# Varying a nanobody against H0018 of bacteriophage VT1-Sakai

The target is H0018 from bacteriophage VT1-Sakai: MANPNILNVTSIIGNSLTVAVGTSATQLASNAASSGKVFKINSILIANIDGTSAADVTVNIYSAAALGGTGLAIASTISVPADASLIVTDKTTSFYLLENQSIGAIAGTASDLVATISFEEIT

The starting nanobody, numbered sequentially along its chain: QVQLVESGGGLVQAGGSLRLSCAASGITSDDYAYGWYRQAPGKERELVAGIFEKIGYTYYADSVKGRFTISRDNAKNTVYLQMNSLKPEDTAVYYCAALDFGDSYRLYWGQGTQVTVSS

Predicted starting complex, target first:
Amino acid sequence: MANPNILNVTSIIGNSLTVAVGTSATQLASNAASSGKVFKINSILIANIDGTSAADVTVNIYSAAALGGTGLAIASTISVPADASLIVTDKTTSFYLLENQSIGAIAGTASDLVATISFEEIT
Amino acid sequence: QVQLVESGGGLVQAGGSLRLSCAASGITSDDYAYGWYRQAPGKERELVAGIFEKIGYTYYADSVKGRFTISRDNAKNTVYLQMNSLKPEDTAVYYCAALDFGDSYRLYWGQGTQVTVSS
């Protein structure tokens, strides 16, 4: 891992995005190899926008950028009830995504789940 | 209130060793990164060593690699700088700093401790 000088931070860029979660892994964030950055992941919210059926979600942290390498779950096959939201992580459980790591979400059912992620890119 | 109090500075002969301590208070989480900076007369303050245990980060300036070691005792909220094989060019005021990565990104400073290395 490159050694960013995190005690001499020159840039903090906030990011927030909302994406539909597919049945194949959907990228929420990717910290490129050799980016010189640390991402602070502040929240991941999964909303079930289907009004009648629960849907399962899995959220993985991957050992490489762009959903590469091995994914290990921080949420595994969690049922999100109809019209409900799941908080996968929030500010009190925030974590850091280092160089050459990524986060992805996988839905058990197409078109039911929307993910929102908020994070900061720190250089 | 985050407060940082350095100790352990003094006069030492070249080739000698010194350990600086930084007692930190008001730290409310494990999301702080800690560092030692130094400033010699007429020079800009420079980062010498840094540590952020939560992500396994350590940093050393090239001029001190292999000679200086940063460490932290979590139970005591104390950051140490072990300085070995000291050289006259290491003479400076050494400052402890803490960066709040969890919330404010605010950088807090100690008052500094003088290190003087005689030849």

All structures and binding changes here are computed predictions, not measurements.

## 1. Y34->A + G35->N + F101->M

In the binder's CDR1, Y34 and G35 only graze the target's L7, while F101 in CDR3 rests against the target's I6, Y96 and I122. The model suggests that these substitutions leave affinity lower than in the starting design.

The variant cannot be placed reliably on the target. Losing two aromatic rings may be costly, but no single substitution can be blamed.

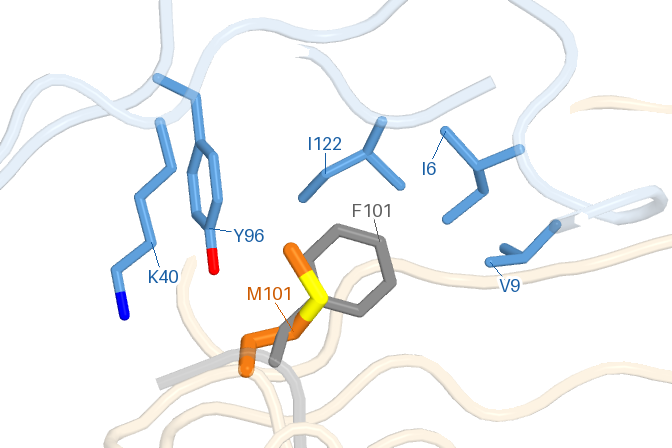
F101->M beside target I6, V9, K40, Y96 and I122, with the old side chain gray, the new one orange and target residues blue. Only one of the repeated predictions is pictured each time, with dashes for its possible hydrogen bonds; a bond that most other predictions lack is treated as absent in the text.

## 2. Y57->K + G102->N

The binder's Y57, in CDR2, lies against target P4 and I6 and hydrogen-bonds to the backbone of P4. In CDR3, G102 makes a backbone hydrogen bond to target K40. Predicted engagement of the target wanes in this variant.

No dependable binding geometry emerges. A charged lysine may suit those nonpolar neighbors poorly, or asparagine may strain the loop.

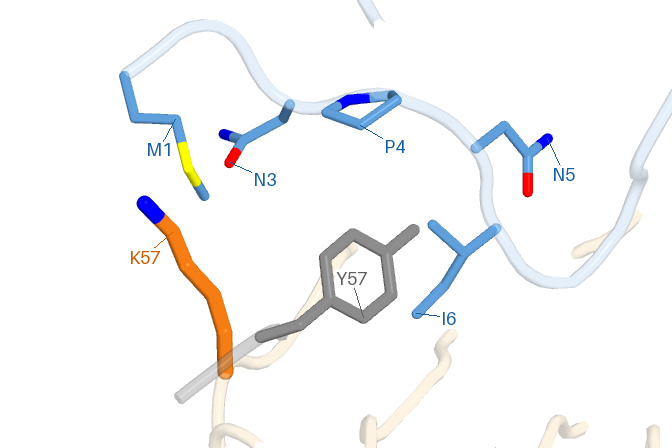
Y57->K near target M1, N3, P4, N5 and I6, with the variant overlaid on the earlier design's pose.

## 3. Y57->N + Y105->W

Y57 is again taken from its place on target P4 and I6. The binder's Y105, in CDR3, covers target I12, E120 and I122 and hydrogen-bonds to E120. Modeling suggests that the binder loses affinity.

Its position on the target is uncertain. Asparagine offers little nonpolar surface, and tryptophan lacks tyrosine's hydroxyl, so either could be responsible.

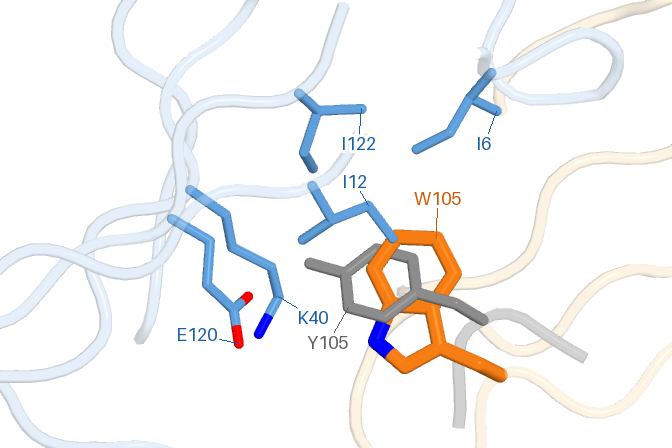
Y105->W among target I6, I12, K40, E120 and I122.

## 4. G35->A + F101->I + Y105->W

This variant alters G35 at the edge of target L7, F101 on target I6, Y96 and I122, and Y105 beside target E120. The swaps are expected to leave a weaker binder.

Again the complex is poorly defined. All the replacements are hydrophobic, which hints that shape or hydrogen bonding matters as well.

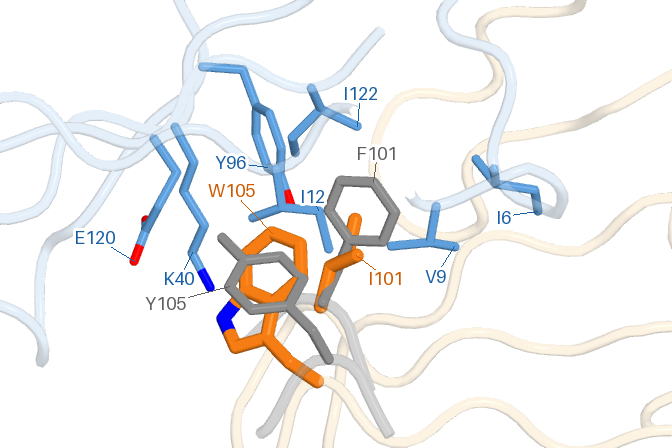
Y105->W and F101->I with target I6, V9, I12, K40, Y96, E120 and I122.

## 5. F101->L

Now F101, the ring touching target I6, Y96 and I122, changes alone. Of the two designs, the better predicted binder is the starting one.

The model finds no convincing placement for the variant. Leucine is smaller and not flat, so this site probably wants a broad aromatic face. That would also fit the methionine and isoleucine variants.

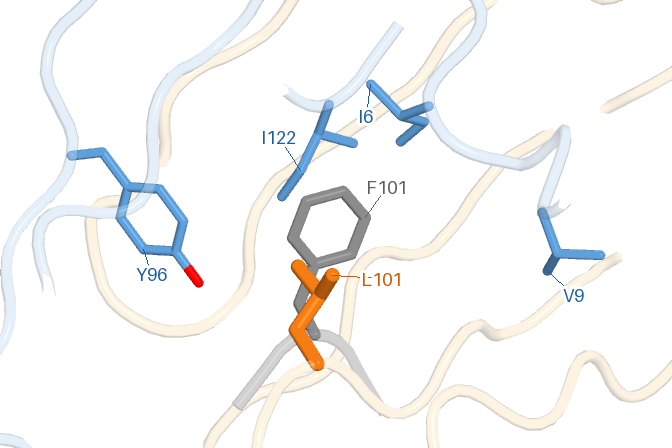
F101->L next to target I6, V9, Y96 and I122.

## 6. I55->V

The binder's I55, in CDR2, leans on target Y96 and L98. With valine there, the modeled interaction is weakened.

The way the two proteins meet becomes unclear. Valine is just one carbon smaller, so the contact may depend on isoleucine's full reach.

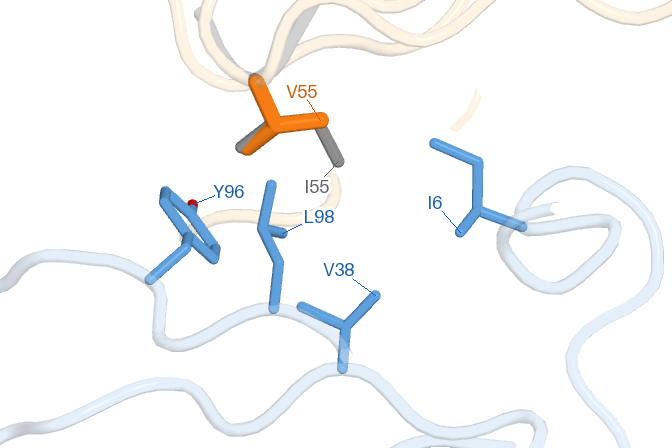
I55->V near target I6, V38, Y96 and L98.

## 7. Y34->I

Here Y34 of CDR1, which only brushes target L7, is replaced on its own. The model suggests that affinity ends up lower than before, so the starting nanobody remains the best design so far.

The variant has no trustworthy bound structure. So faint a contact does not explain the loss, and the tyrosine may instead support the binder's own loops.

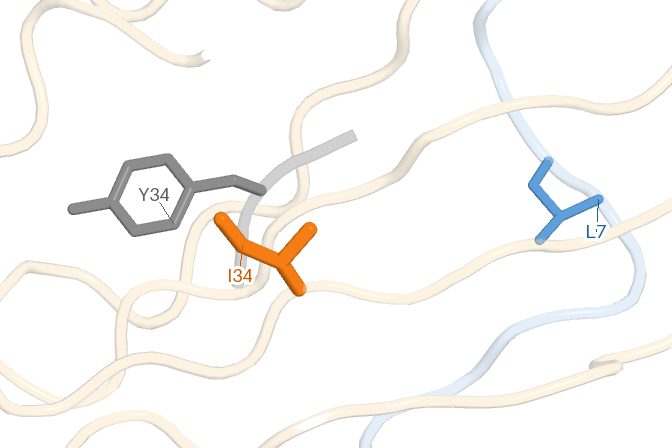
Y34->I beside target L7.

## 8. E53->D + G56->N + L99->R

The binder's E53 and G56, both in CDR2, have no lasting contact with the target. L99 in CDR3 sits against target L7. Predicted engagement intensifies greatly, and all three substitutions are carried forward.

R99 still touches target L7, hydrogen-bonds to its backbone and also reaches V9. Arginine plausibly suits this loop because its long stem can lie on nonpolar side chains while its tip binds exposed backbone. D53 and N56 make no lasting target contact, but they could shape CDR2, so the credit cannot go to arginine alone.

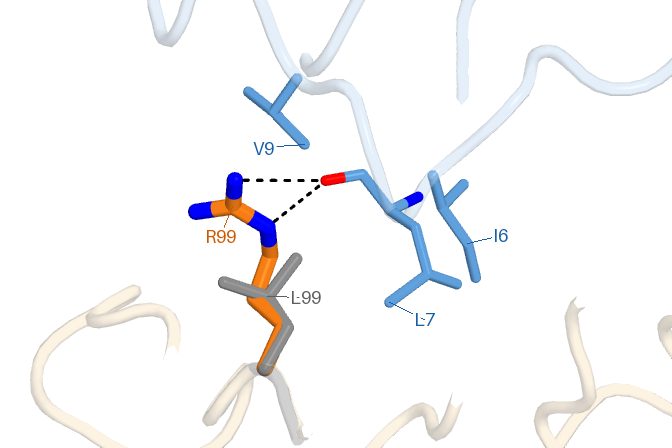
L99->R with target I6, L7 and V9.

## 9. Y57->F

In the new best design, Y57 touches target N3 and I6 and hydrogen-bonds to the backbone of P4. Modeling suggests that the binder retains about the same affinity with phenylalanine, and the substitution is not kept.

F57 preserves the contacts with target N3 and I6 but gives up the hydrogen bond. That bond apparently adds little, perhaps because water can satisfy the same backbone.

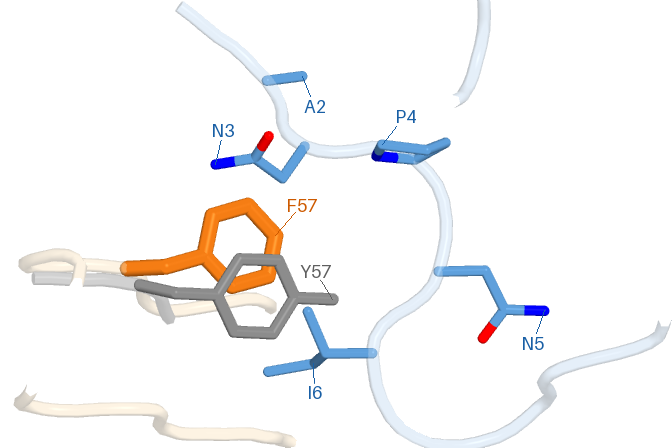
Y57->F alongside target A2, N3, P4, N5 and I6.

## 10. L107->S

The binder's L107, in CDR3, makes only glancing contact with target L7. Swapping in serine is predicted to leave a weaker binder.

S107 has no steady hold on the target. Although the binder's Y57 gains contact with target P4, R99 stops resting against the target's L7. Leucine may help hold the arginine in place or complete the nonpolar surroundings of L7.

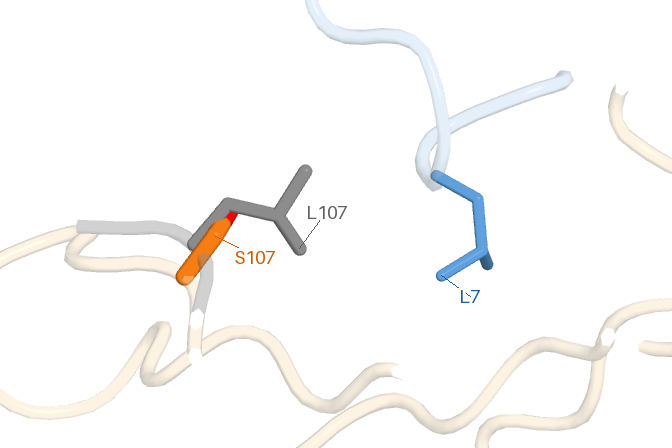
L107->S near target L7.

## 11. Y57->M

Y57, with its contacts to target N3 and I6 and its bond to the P4 backbone, now becomes methionine. Between this variant and the best design so far, the better predicted binder is the variant, and M57 is carried forward.

M57 settles against target P4 and N5. The binder's I55 picks up target I6, while A33 and R99 no longer press on target L7. These trades do not clearly explain the gain. A flexible, nonpolar side chain may follow this loop better than a ring does, which is compatible with the poorer lysine and asparagine variants.

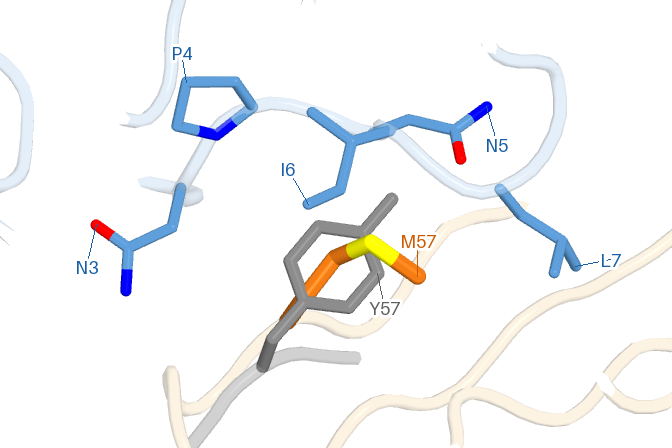
Y57->M with target N3, P4, N5, I6 and L7.

## 12. D31->N + F52->W

In CDR1, the binder's D31 touches target Y96 and hydrogen-bonds to it. F52 in CDR2 contacts target I6 and Y96. In this variant, the computed interaction is weakened.

N31 keeps the hydrogen bond but not the snug contact, and W52 touches the same partners as F52. The binder's A33 regains target L7, and T58 forms a backbone hydrogen bond to target N3. However, I55, M57 and Y105 lose their close fit with target I6, N5 and E120, respectively. The larger ring may shift the binder, though the loss of the aspartate's charge could also matter.

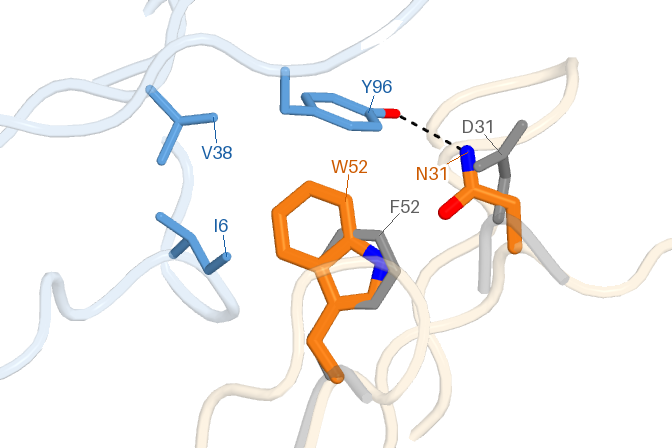
F52->W and D31->N around target I6, V38 and Y96.

## 13. F101->W + G102->S

In the best design so far, F101 contacts target I6, V9 and I122 and makes a backbone hydrogen bond to K40, which G102 only skims. The model suggests that the pair leaves affinity higher than before, and both substitutions are carried forward.

W101 spans target I6, V38, Y96 and I122, keeps the K40 bond and adds a hydrogen bond to the backbone of I6. S102 bonds to target K40 through its own backbone. The binder's A33 gains target I6 and R99 recovers L7, while I55 loses I6, and M57 and Y59 lose N5.

Tryptophan offers a wider aromatic face and a hydrogen-bond donor, consistent with the poor showing of nonaromatic residues here. Its contribution cannot be separated from serine's.

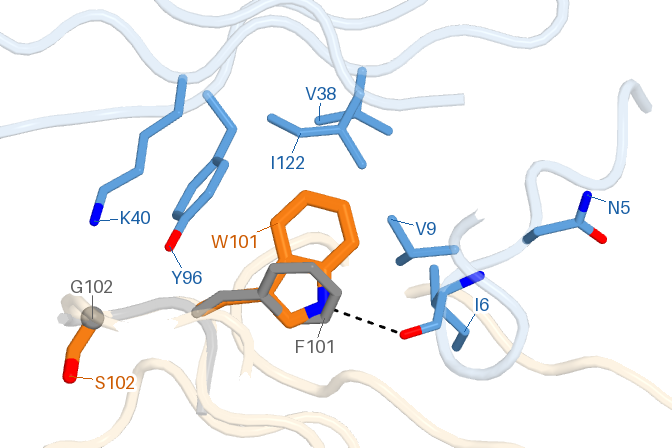
F101->W and G102->S among target N5, I6, V9, V38, K40, Y96 and I122.

## 14. G35->K + F52->V

The binder's G35 lies at the fringe of target L7, and F52 rests on target I6 and Y96. Predicted engagement falls sharply.

The model cannot settle on a complex. Valine may leave a gap where the ring was, and lysine may not fit in a space that held glycine.

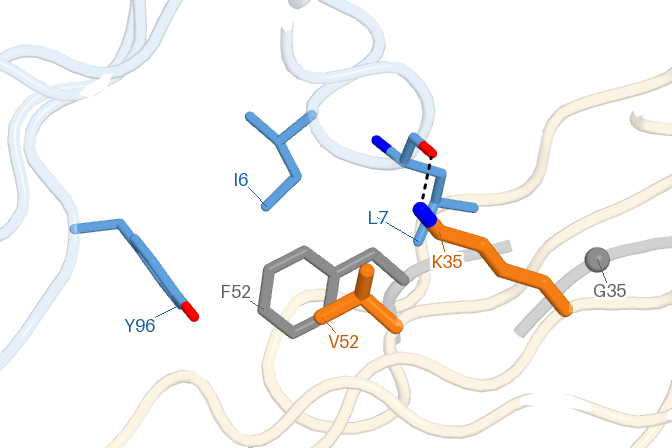
F52->V and G35->K near target I6, L7 and Y96.

## 15. F52->Y

This substitution adds only a hydroxyl to F52, the ring against target I6 and Y96. Modeling suggests that the binder loses a great deal of affinity.

Y52 keeps both contacts and even hydrogen-bonds to target Y96. Elsewhere, the binder's W101 trades target V38 for V9 and I12, while D31 and R99 lose their close fit with target Y96 and L7. The contacts alone hardly explain so large a drop. The site may be closely matched to phenylalanine, in line with the tryptophan and valine variants.

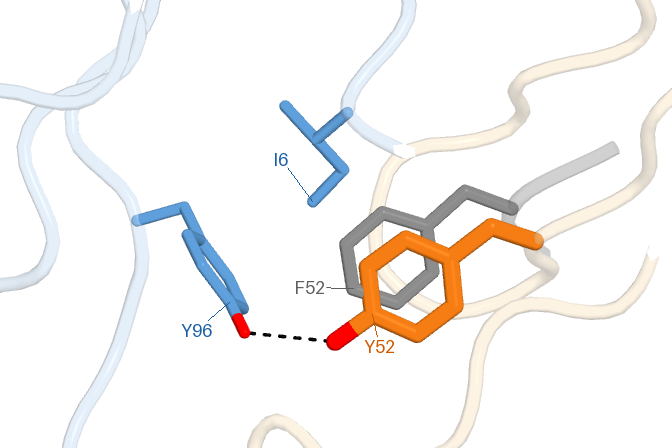
F52->Y beside target I6 and Y96.

## What this target wants from a binder

The best design overall is variant 13, carrying E53->D + G56->N + Y57->M + L99->R + F101->W + G102->S. Its interface is modeled with confidence, and it is predicted to bind far better than the starting nanobody.

Its sequence is: QVQLVESGGGLVQAGGSLRLSCAASGITSDDYAYGWYRQAPGKERELVAGIFDKINMTYYADSVKGRFTISRDNAKNTVYLQMNSLKPEDTAVYYCAARDWSDSYRLYWGQGTQVTVSS

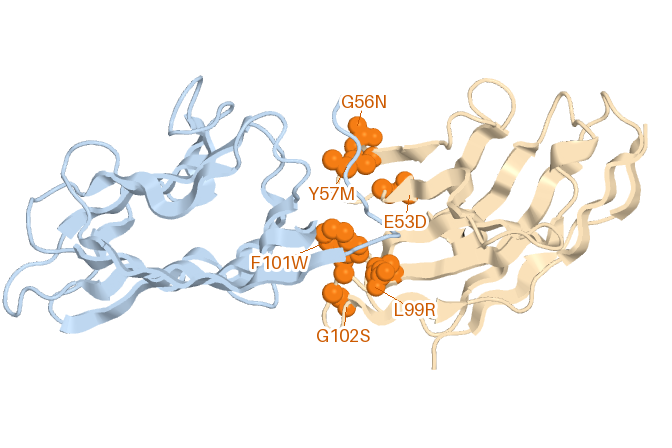
The final complex, with the target pale blue, the binder pale orange and side chains that differ from the start as orange spheres.

The predictions favor a binder that grips the target's loop from P4 to V9 while covering the neighboring strands around Y96 and I122. In CDR3, that means a large aromatic at 101, best seen as tryptophan paired with S102, and a tyrosine at 105 to bond with target E120. Arginine at 99, in the company of D53 and N56, supplies both nonpolar contact and a hydrogen bond to the target's L7 backbone.

In CDR2, the predictions favor phenylalanine at 52, isoleucine at 55 and a flexible, nonpolar methionine at 57. The binder's D31 and K54 also meet target Y96, while A33 and the framework's Y37 and L47 line the target's I6 to N8 stretch.

The model disfavors nonaromatic residues at 101, shortening I55 and adding a hydroxyl to F52. It also disfavors replacing Y34 with isoleucine or L107 with serine, despite their faint target contacts. Changes to G35, tryptophan at 105 and lysine or asparagine at 57 appear only in poorer combinations, so the case against them is less certain.